# Reshaping a minibinder against a MarR family transcriptional regulator

The target, a MarR family transcriptional regulator: MSNSIEIPFSTTLLVRDTCLCLHVQRAARALARLFDDALRPVGLTNGQFSLMMSLNRPEPPPMGPVATLLAMDQTTLTAALKPLQRRGWIDVMENPKDRRRRLLSLTAEGKATLARALPIWESTHAAIDGRLPDGGPARLRQDLQAVSSSMSTETAKPARSPRPPRRGGEAAAK

The starting binder: DDDVAQELLAQFIKLQQLQDEIAFIKAWIAENEDDEDSEEEVERMYDRLQELFREYRRVEDTIDELFEEL

The two are predicted to dock like this:
């Protein structure tokens, strides 16, 4: 006897083909793989490049704002920082009474590594832009911002509130 | 197609198992990272967390490949 509560396979295929969340998450992972491959000769993953770029500022930023920018919790960010610290690319000014106030900075070698990575990032990004029709990159960024702002506005909370996790796990933790 | 669907299910189960272990390690770190006697173990737990993040990404990549086969 057929199960009257079963979802037909044709519905499964419709969801596969049309679900925005699925398509965005898969596109994000495909982009991450592309940049990981391009950056491998410099010894960086895409996530490490993004983390180091977030520290390239006139003043060393504290942990909390960096974690928020990268959509990581503090434990995830601390884990991601450790290999960069061991390589001598970043410094962490420790605050034993308040880990949220720790300051993060690039070392001279970290800045040099980032400088070597930047042309690779630029070239890779230009190739991706070239895959899209004229005006396509701007339209894509605008559409992603519209989707993100609408969801972020309803779920944006103080740092003490749970943050929305990214679908597909913790991409920054690569 | 049945083989791909079953393999997809196995990969989603593995993702859930990885998420559970990640959550356990994060909770352990939160309880122990201020304990001076635990410094070495806390460092090992952060290293393990990085390993789990890499495994999680590999499972996600496999899932993406399997979806291409559907």
């Amino acid at each position: 006897m057929s199960n009257s509560i079963e979802i037909p396979f044709s519905t499964t295929l419709l969801v596969r083909d049309t679900c925005l969340c699925l398509h965005v998450q898969r596109a994000a992972r495909a982009l991450a793989r592309l940049f990981d491959d391009a950056l491998r000769p410099v010894g960086l993953t895409n996530g490490q490049f993004s983390l180091m770029m977030s520290l390239n500022r006139p003043e060393p930023p504290p942990m909390g704002p960096v974690a928020t920018l990268l959509a990581m919790d503090q434990t995830t960010l601390t884990a991601a920082l450790k290999p960069l610290q061991r390589r001598g690319w970043i410094d962490v000014m420790e605050n034993p009474k308040d880990r949220r106030r720790r300051l993060l900075s690039l070392t001279a070698e970290g800045k040099a590594t980032l400088a070597r990575a930047l042309p690779i990032w630029e070239s890779t990004h230009a190739a991706i832009d070239g895959r899209l029709p004229d005006g396509g990159p701007a339209r894509l960024r605008q559409d992603l911002q519209a989707v993100s702002s609408s969801m972020s506005t309803e779920t944006a909370k103080p740092a003490r509130s749970p943050r929305p996790p990214r679908r597909g796990g913790e991409a920054a933790a690569k | 197609d049945d083989d791909v669907a079953q393999e997809l299910l196995a990969q989603f189960i593995k993702l859930q198992q990885l998420q559970d272990e990640i959550a356990f390690i994060k909770a352990w770190i939160a309880e122990n990272e201020d304990d001076e006697d635990s410094e070495e173990e806390v460092e090992r737990m952060y290293d393990r967390l990085q390993e789990l993040f890499r495994e999680y990404r590999r499972v996600e990549d496999t899932i993406d490949e399997l979806f291409e086969e559907l």

Every structure and binding outcome here is a prediction, with no experimental measurement behind it.

## Helix 2 and the neighbouring loop

The first step examined Tyr46→Arg + Asp61→Ser. Predicted binding was greatly diminished. In the starting design, the first incumbent, binder Tyr46 lay against the target's Thr75, Thr78, Ala79 and Lys82, while binder Asp61 formed a salt bridge with target Arg33. The variant could not be placed reliably on the target, and this step alone could not divide the blame.

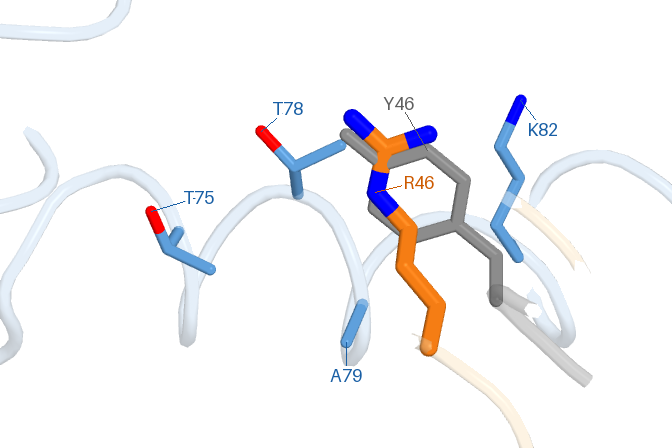
Tyr46→Arg beside target Thr75, Thr78, Ala79 and Lys82, with the old side chain gray, the new one orange and target residues blue. Dashes in these pictures mark polar contacts in a single prediction; the discussion ignores those that don't recur across predictions.

For the Glu33→Gln + Asp47→Ser variant, predicted affinity stayed about level. Binder Glu33 and Asp47 had formed salt bridges with target Arg99 and Arg86, respectively. Gln33 only grazed Arg99, and Ser47 found no lasting partner. These bridges seemed dispensable, perhaps because water competes well for exposed charges. The incumbent stayed.

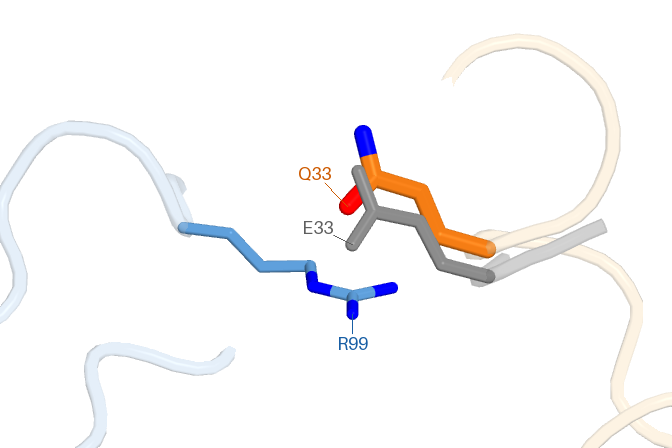
Glu33→Gln beside target Arg99.

Asp34→His + Phe53→Asn yielded a binder expected to grip less firmly than the incumbent. Asp34, in the binder's loop, had paired with target Arg99, and Phe53 on helix 2 had rested against target Thr76. The swaps removed a negative charge and a large nonpolar surface, and no dependable binding arrangement emerged. Either loss could have been responsible.

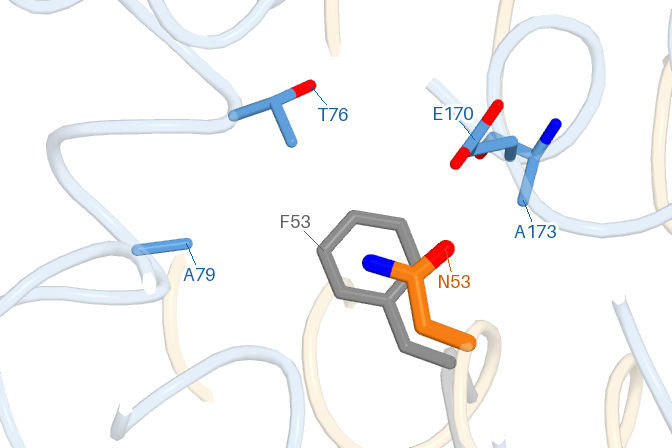
Phe53→Asn with target Thr76, Ala79, Glu170 and Ala173.

## The patch around target Ala79

With Tyr46→Lys, the modelled interface was far worse than the incumbent's. Again the binder found no convincing placement, and this time a single swap was responsible. The tyrosine ring had covered target Thr75, Thr78, Ala79 and Lys82. A flexible, positive side chain probably cannot replace that broad surface and may be repelled by Lys82, which would also fit the earlier arginine result.

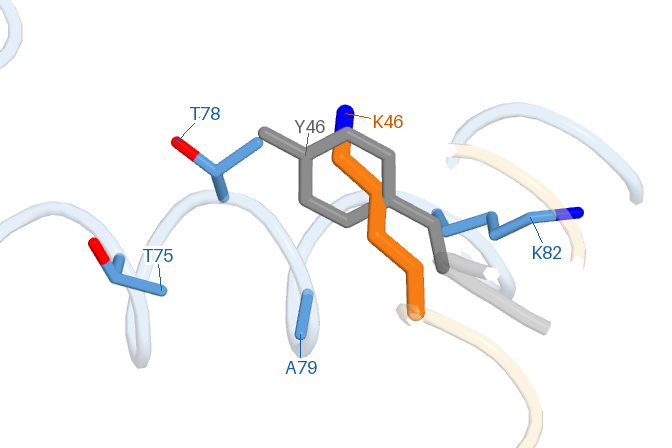
Tyr46→Lys beside target Thr75, Thr78, Ala79 and Lys82.

Leu49→His was a predicted setback. Binder Leu49 had only brushed target Thr75 and Ala79, yet the histidine variant had no well-defined position on the target. Such light contacts did not explain the loss. The leucine may have supported the binder's own helix packing, a job less suited to a polar ring.

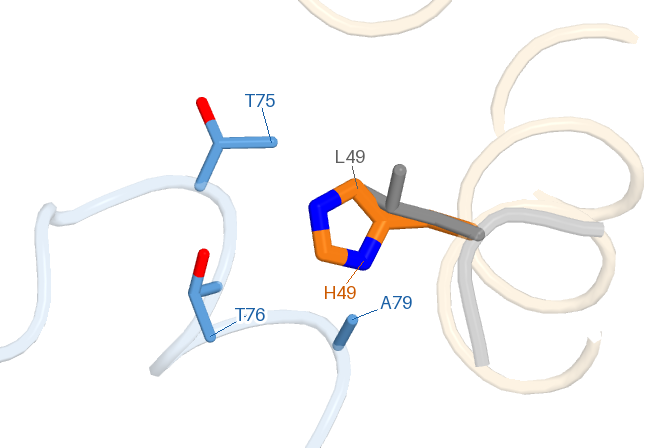
Leu49→His near target Thr75, Thr76 and Ala79.

The next step examined Gln50→Leu. Predicted binding was enhanced. Binder Gln50 had touched target Ala79, and leucine kept that contact while adding Pro83. Both target residues offer nonpolar surface, which plausibly suits a hydrocarbon side chain better than an amide. Farther off, binder Leu70 settled against target Arg16. This design became the incumbent, carrying Leu50 forward.

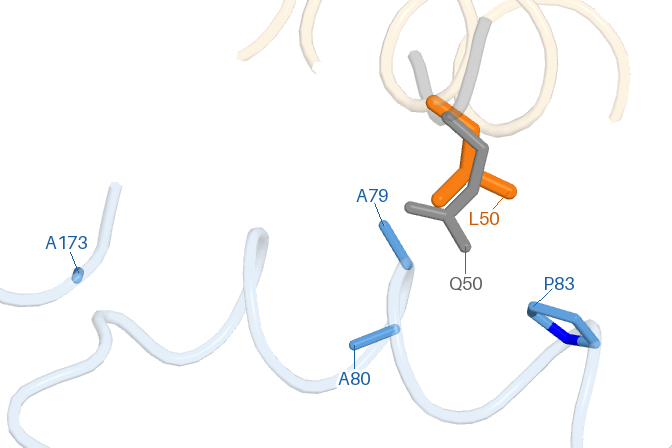
Gln50→Leu with target Ala79, Ala80, Pro83 and Ala173.

## The target's arginine-rich face

For the Phe67→Trp variant, computed affinity was essentially unchanged. Binder Phe67 leaned on target Arg16 and Arg26, whose flat charged tips can stack with aromatic rings. Tryptophan kept both and reached target Leu22, but binder Leu70 lost its packing against Arg16. Gain and loss may have cancelled, and Phe67 was retained.

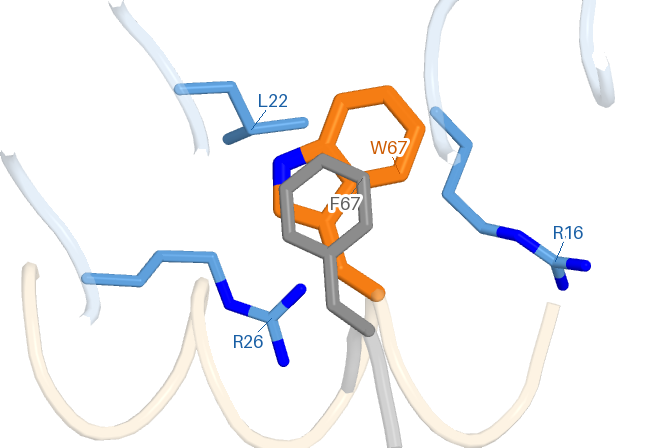
Phe67→Trp beside target Arg16, Leu22 and Arg26.

Arg57→Asp + Asp61→Tyr gave a binder predicted to hold about as firmly as the incumbent. Binder Arg57 had no stable partner in that incumbent, and Asp57 merely skimmed target Arg167, Gly168 and Gly169. At binder position 61, ring packing replaced the salt bridge to target Arg33. The binder also shifted, and its Phe67 and Leu70 let go of target Arg16. Neither swap was kept.

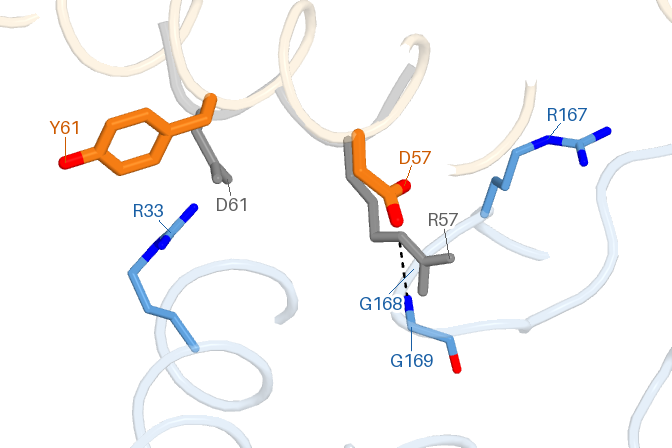
Arg57→Asp + Asp61→Tyr with target Arg33, Arg167, Gly168 and Gly169.

## The binder's ends and the middle of the interface

With Asp1→Glu + Leu50→Tyr, the computed interface was worse than the incumbent's. Binder Asp1 had faintly touched target Phe9, while Glu1 made no regular contact. Tyr50 kept target Ala79 and Pro83, added Ala80 and hydrogen-bonded to Gln48. However, binder Lys26 lost its packing on target Thr75, and binder Phe67 and Leu70 lost theirs on Arg16. The ring may have disturbed the wider fit, though its effect was not isolated.

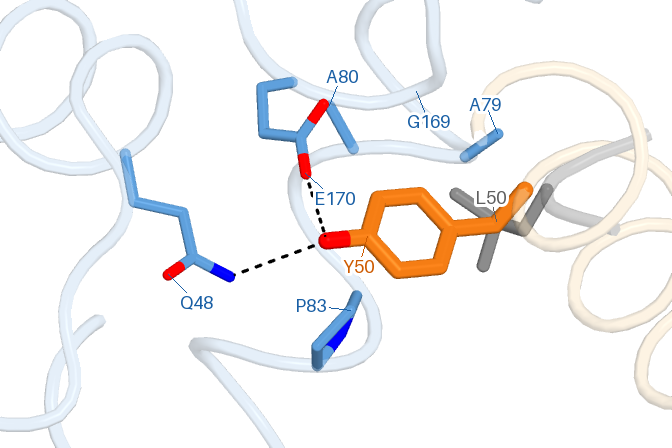
Leu50→Tyr with target Gln48, Ala79, Ala80, Pro83, Gly169 and Glu170.

Arg58→Asp was a neutral change in the predictions. Neither side chain engaged the target consistently, which probably explained why reversing this binder charge mattered so little. Binder Leu70 lost its hold on target Arg16 without an evident cost, and the incumbent stood.

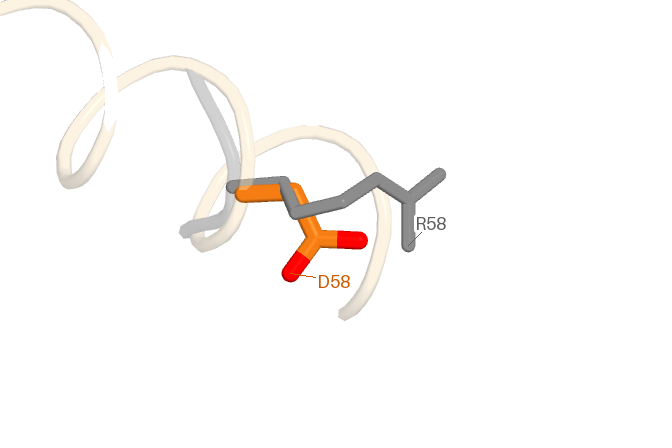
Arg58→Asp, with no target residue close enough to be drawn.

Next came Lys26→Glu + Asp34→Arg. Predicted binding was sharply diminished. Binder Lys26 had formed a salt bridge with target Asp73, pressed against Thr75 and hydrogen-bonded to Thr76, while binder Asp34 had paired with target Arg99. No trustworthy complex emerged for the variant. Both swaps would set like charges face to face, a likely cause, although their separate effects remained unknown.

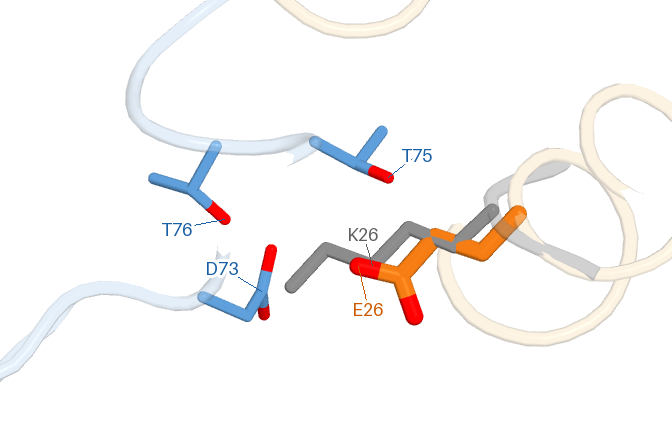
Lys26→Glu, with the variant laid onto the earlier design's pose, beside target Asp73, Thr75 and Thr76.

For the Leu50→Trp variant, predicted affinity fell. Tryptophan covered target Ala79 and Pro83, as leucine had, and added Ala80, while binder Leu70 lost its backbone hydrogen bond to target Arg16. As with tyrosine, touching more of the target did not help. The patch appeared to suit a compact nonpolar side chain better than a bulky ring.

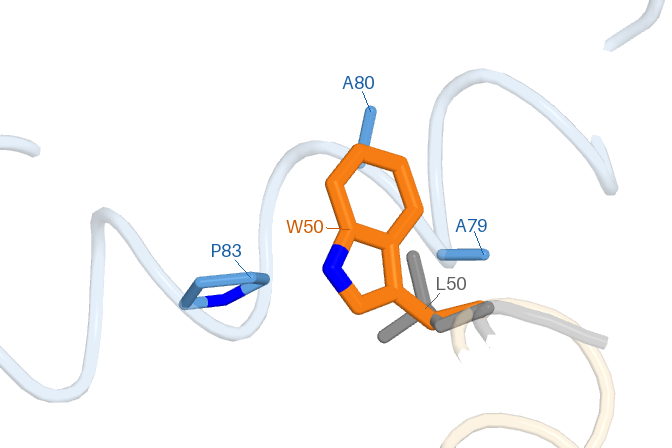
Leu50→Trp beside target Ala79, Ala80 and Pro83.

Leu50→Phe + Leu70→Glu produced a binder expected to grip far less firmly. Phe50 met target Ala79, Ala80 and Pro83, like the other rings, and binder Lys26 lost its packing on target Thr75. Glu70 gave up leucine's packing and backbone hydrogen bond with target Arg16, forming no salt bridge in return. Those Arg16 contacts had vanished harmlessly before, so their loss alone seemed unlikely to explain so large a drop.

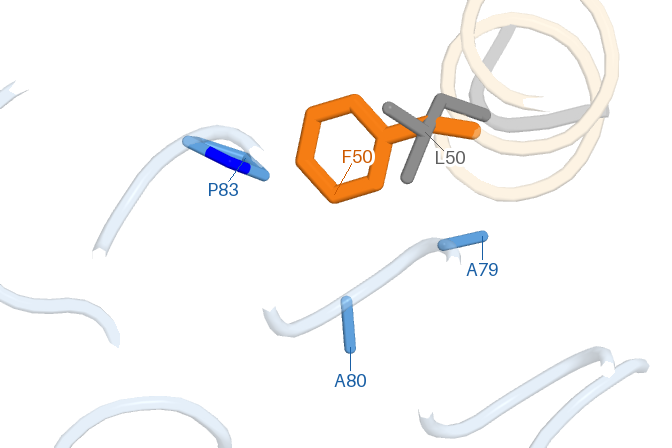
Leu50→Phe beside target Ala79, Ala80 and Pro83.

## Around target Thr75 and Arg29

With Ile29→Val, the modelled interface was about equal to the incumbent's. Binder Ile29, on helix 1, had packed against target Thr75, which the shorter valine only just reached. The missing carbon apparently mattered little, perhaps because binder Lys26 and Tyr46 also covered that threonine. Ile29 stayed.

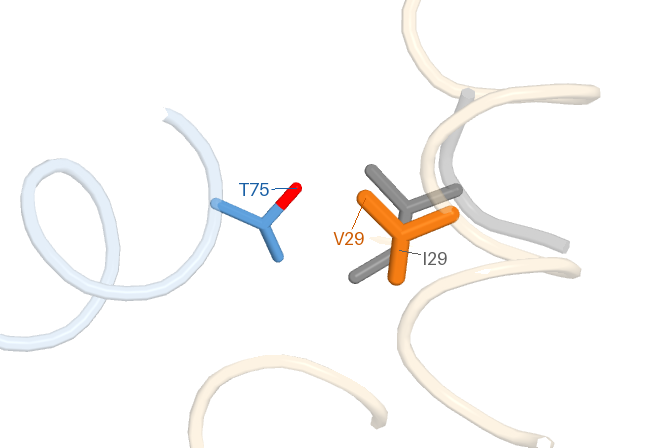
Ile29→Val beside target Thr75.

Ala30→Arg + Glu60→Gly was a predicted improvement. Binder Ala30 had made no persistent contact, and Arg30 lightly touched target Thr75. Binder Glu60 had packed and formed a salt bridge with target Arg29, whereas Gly60 hydrogen-bonded to it through the backbone. Binder Asp64 also gained packing on Arg29, and binder Arg57 on target Ala32. Removing a side chain may have let helix 2 sit closer, but neither swap was tested alone. Both were kept.

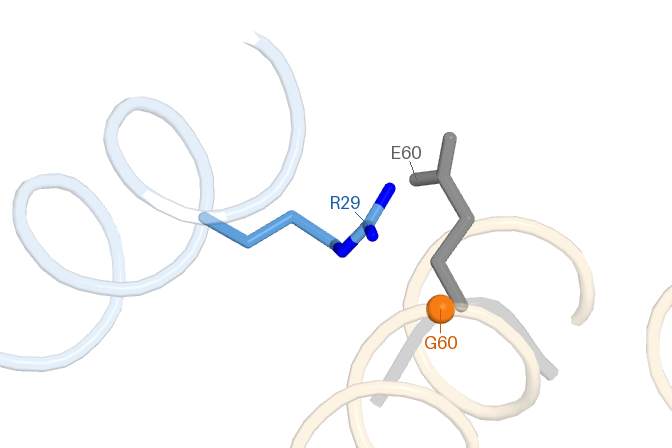
Glu60→Gly beside target Arg29.

## What this target wants from a binder

The best design combined Ala30→Arg, Gln50→Leu and Glu60→Gly. It was predicted to bind far better than the start, with a confidently modelled interface.

Its sequence: DDDVAQELLAQFIKLQQLQDEIAFIKAWIRENEDDEDSEEEVERMYDRLLELFREYRRVGDTIDELFEEL

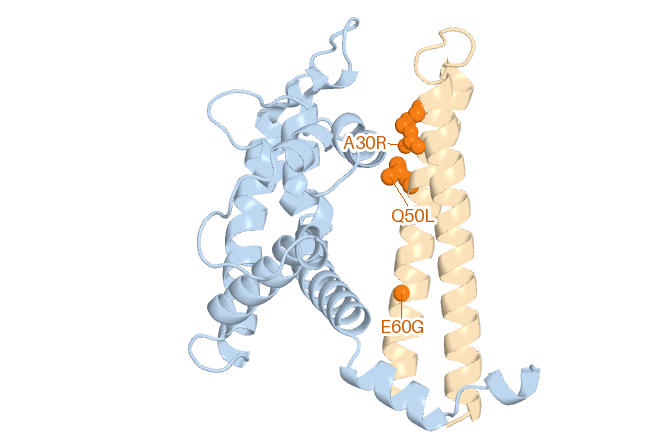
The whole final complex, with the target pale blue, the binder pale orange and side chains that differ from the start as orange spheres.

The predictions favor nonpolar cover over the target's Thr75 to Pro83 stretch. The clearest evidence supports the binder's tyrosine ring at 46, a compact leucine at 50 and a leucine at 49. Binder Phe53, against target Thr76, also looks worth keeping, though it was never changed alone.

Around that patch, the models favor complementary charges: binder Lys26 facing target Asp73, and binder Asp34 facing target Arg99, both tested only in paired swaps. Binder Glu43, with target Lys82 and Arg86, and binder Asp64, with target Arg26, Arg29 and Arg33, follow the same pattern but went untested. Binder position 67 accepts either phenylalanine or tryptophan against target Arg16 and Arg26, and Arg30 with Gly60 is favored as a pair. Binder positions 29, 33, 47, 57, 58 and 61 appear to allow some freedom.

The predictions argue against a positive charge at binder position 46, histidine at 49, aromatic bulk at 50, and reversing the charges at 26 and 34 together.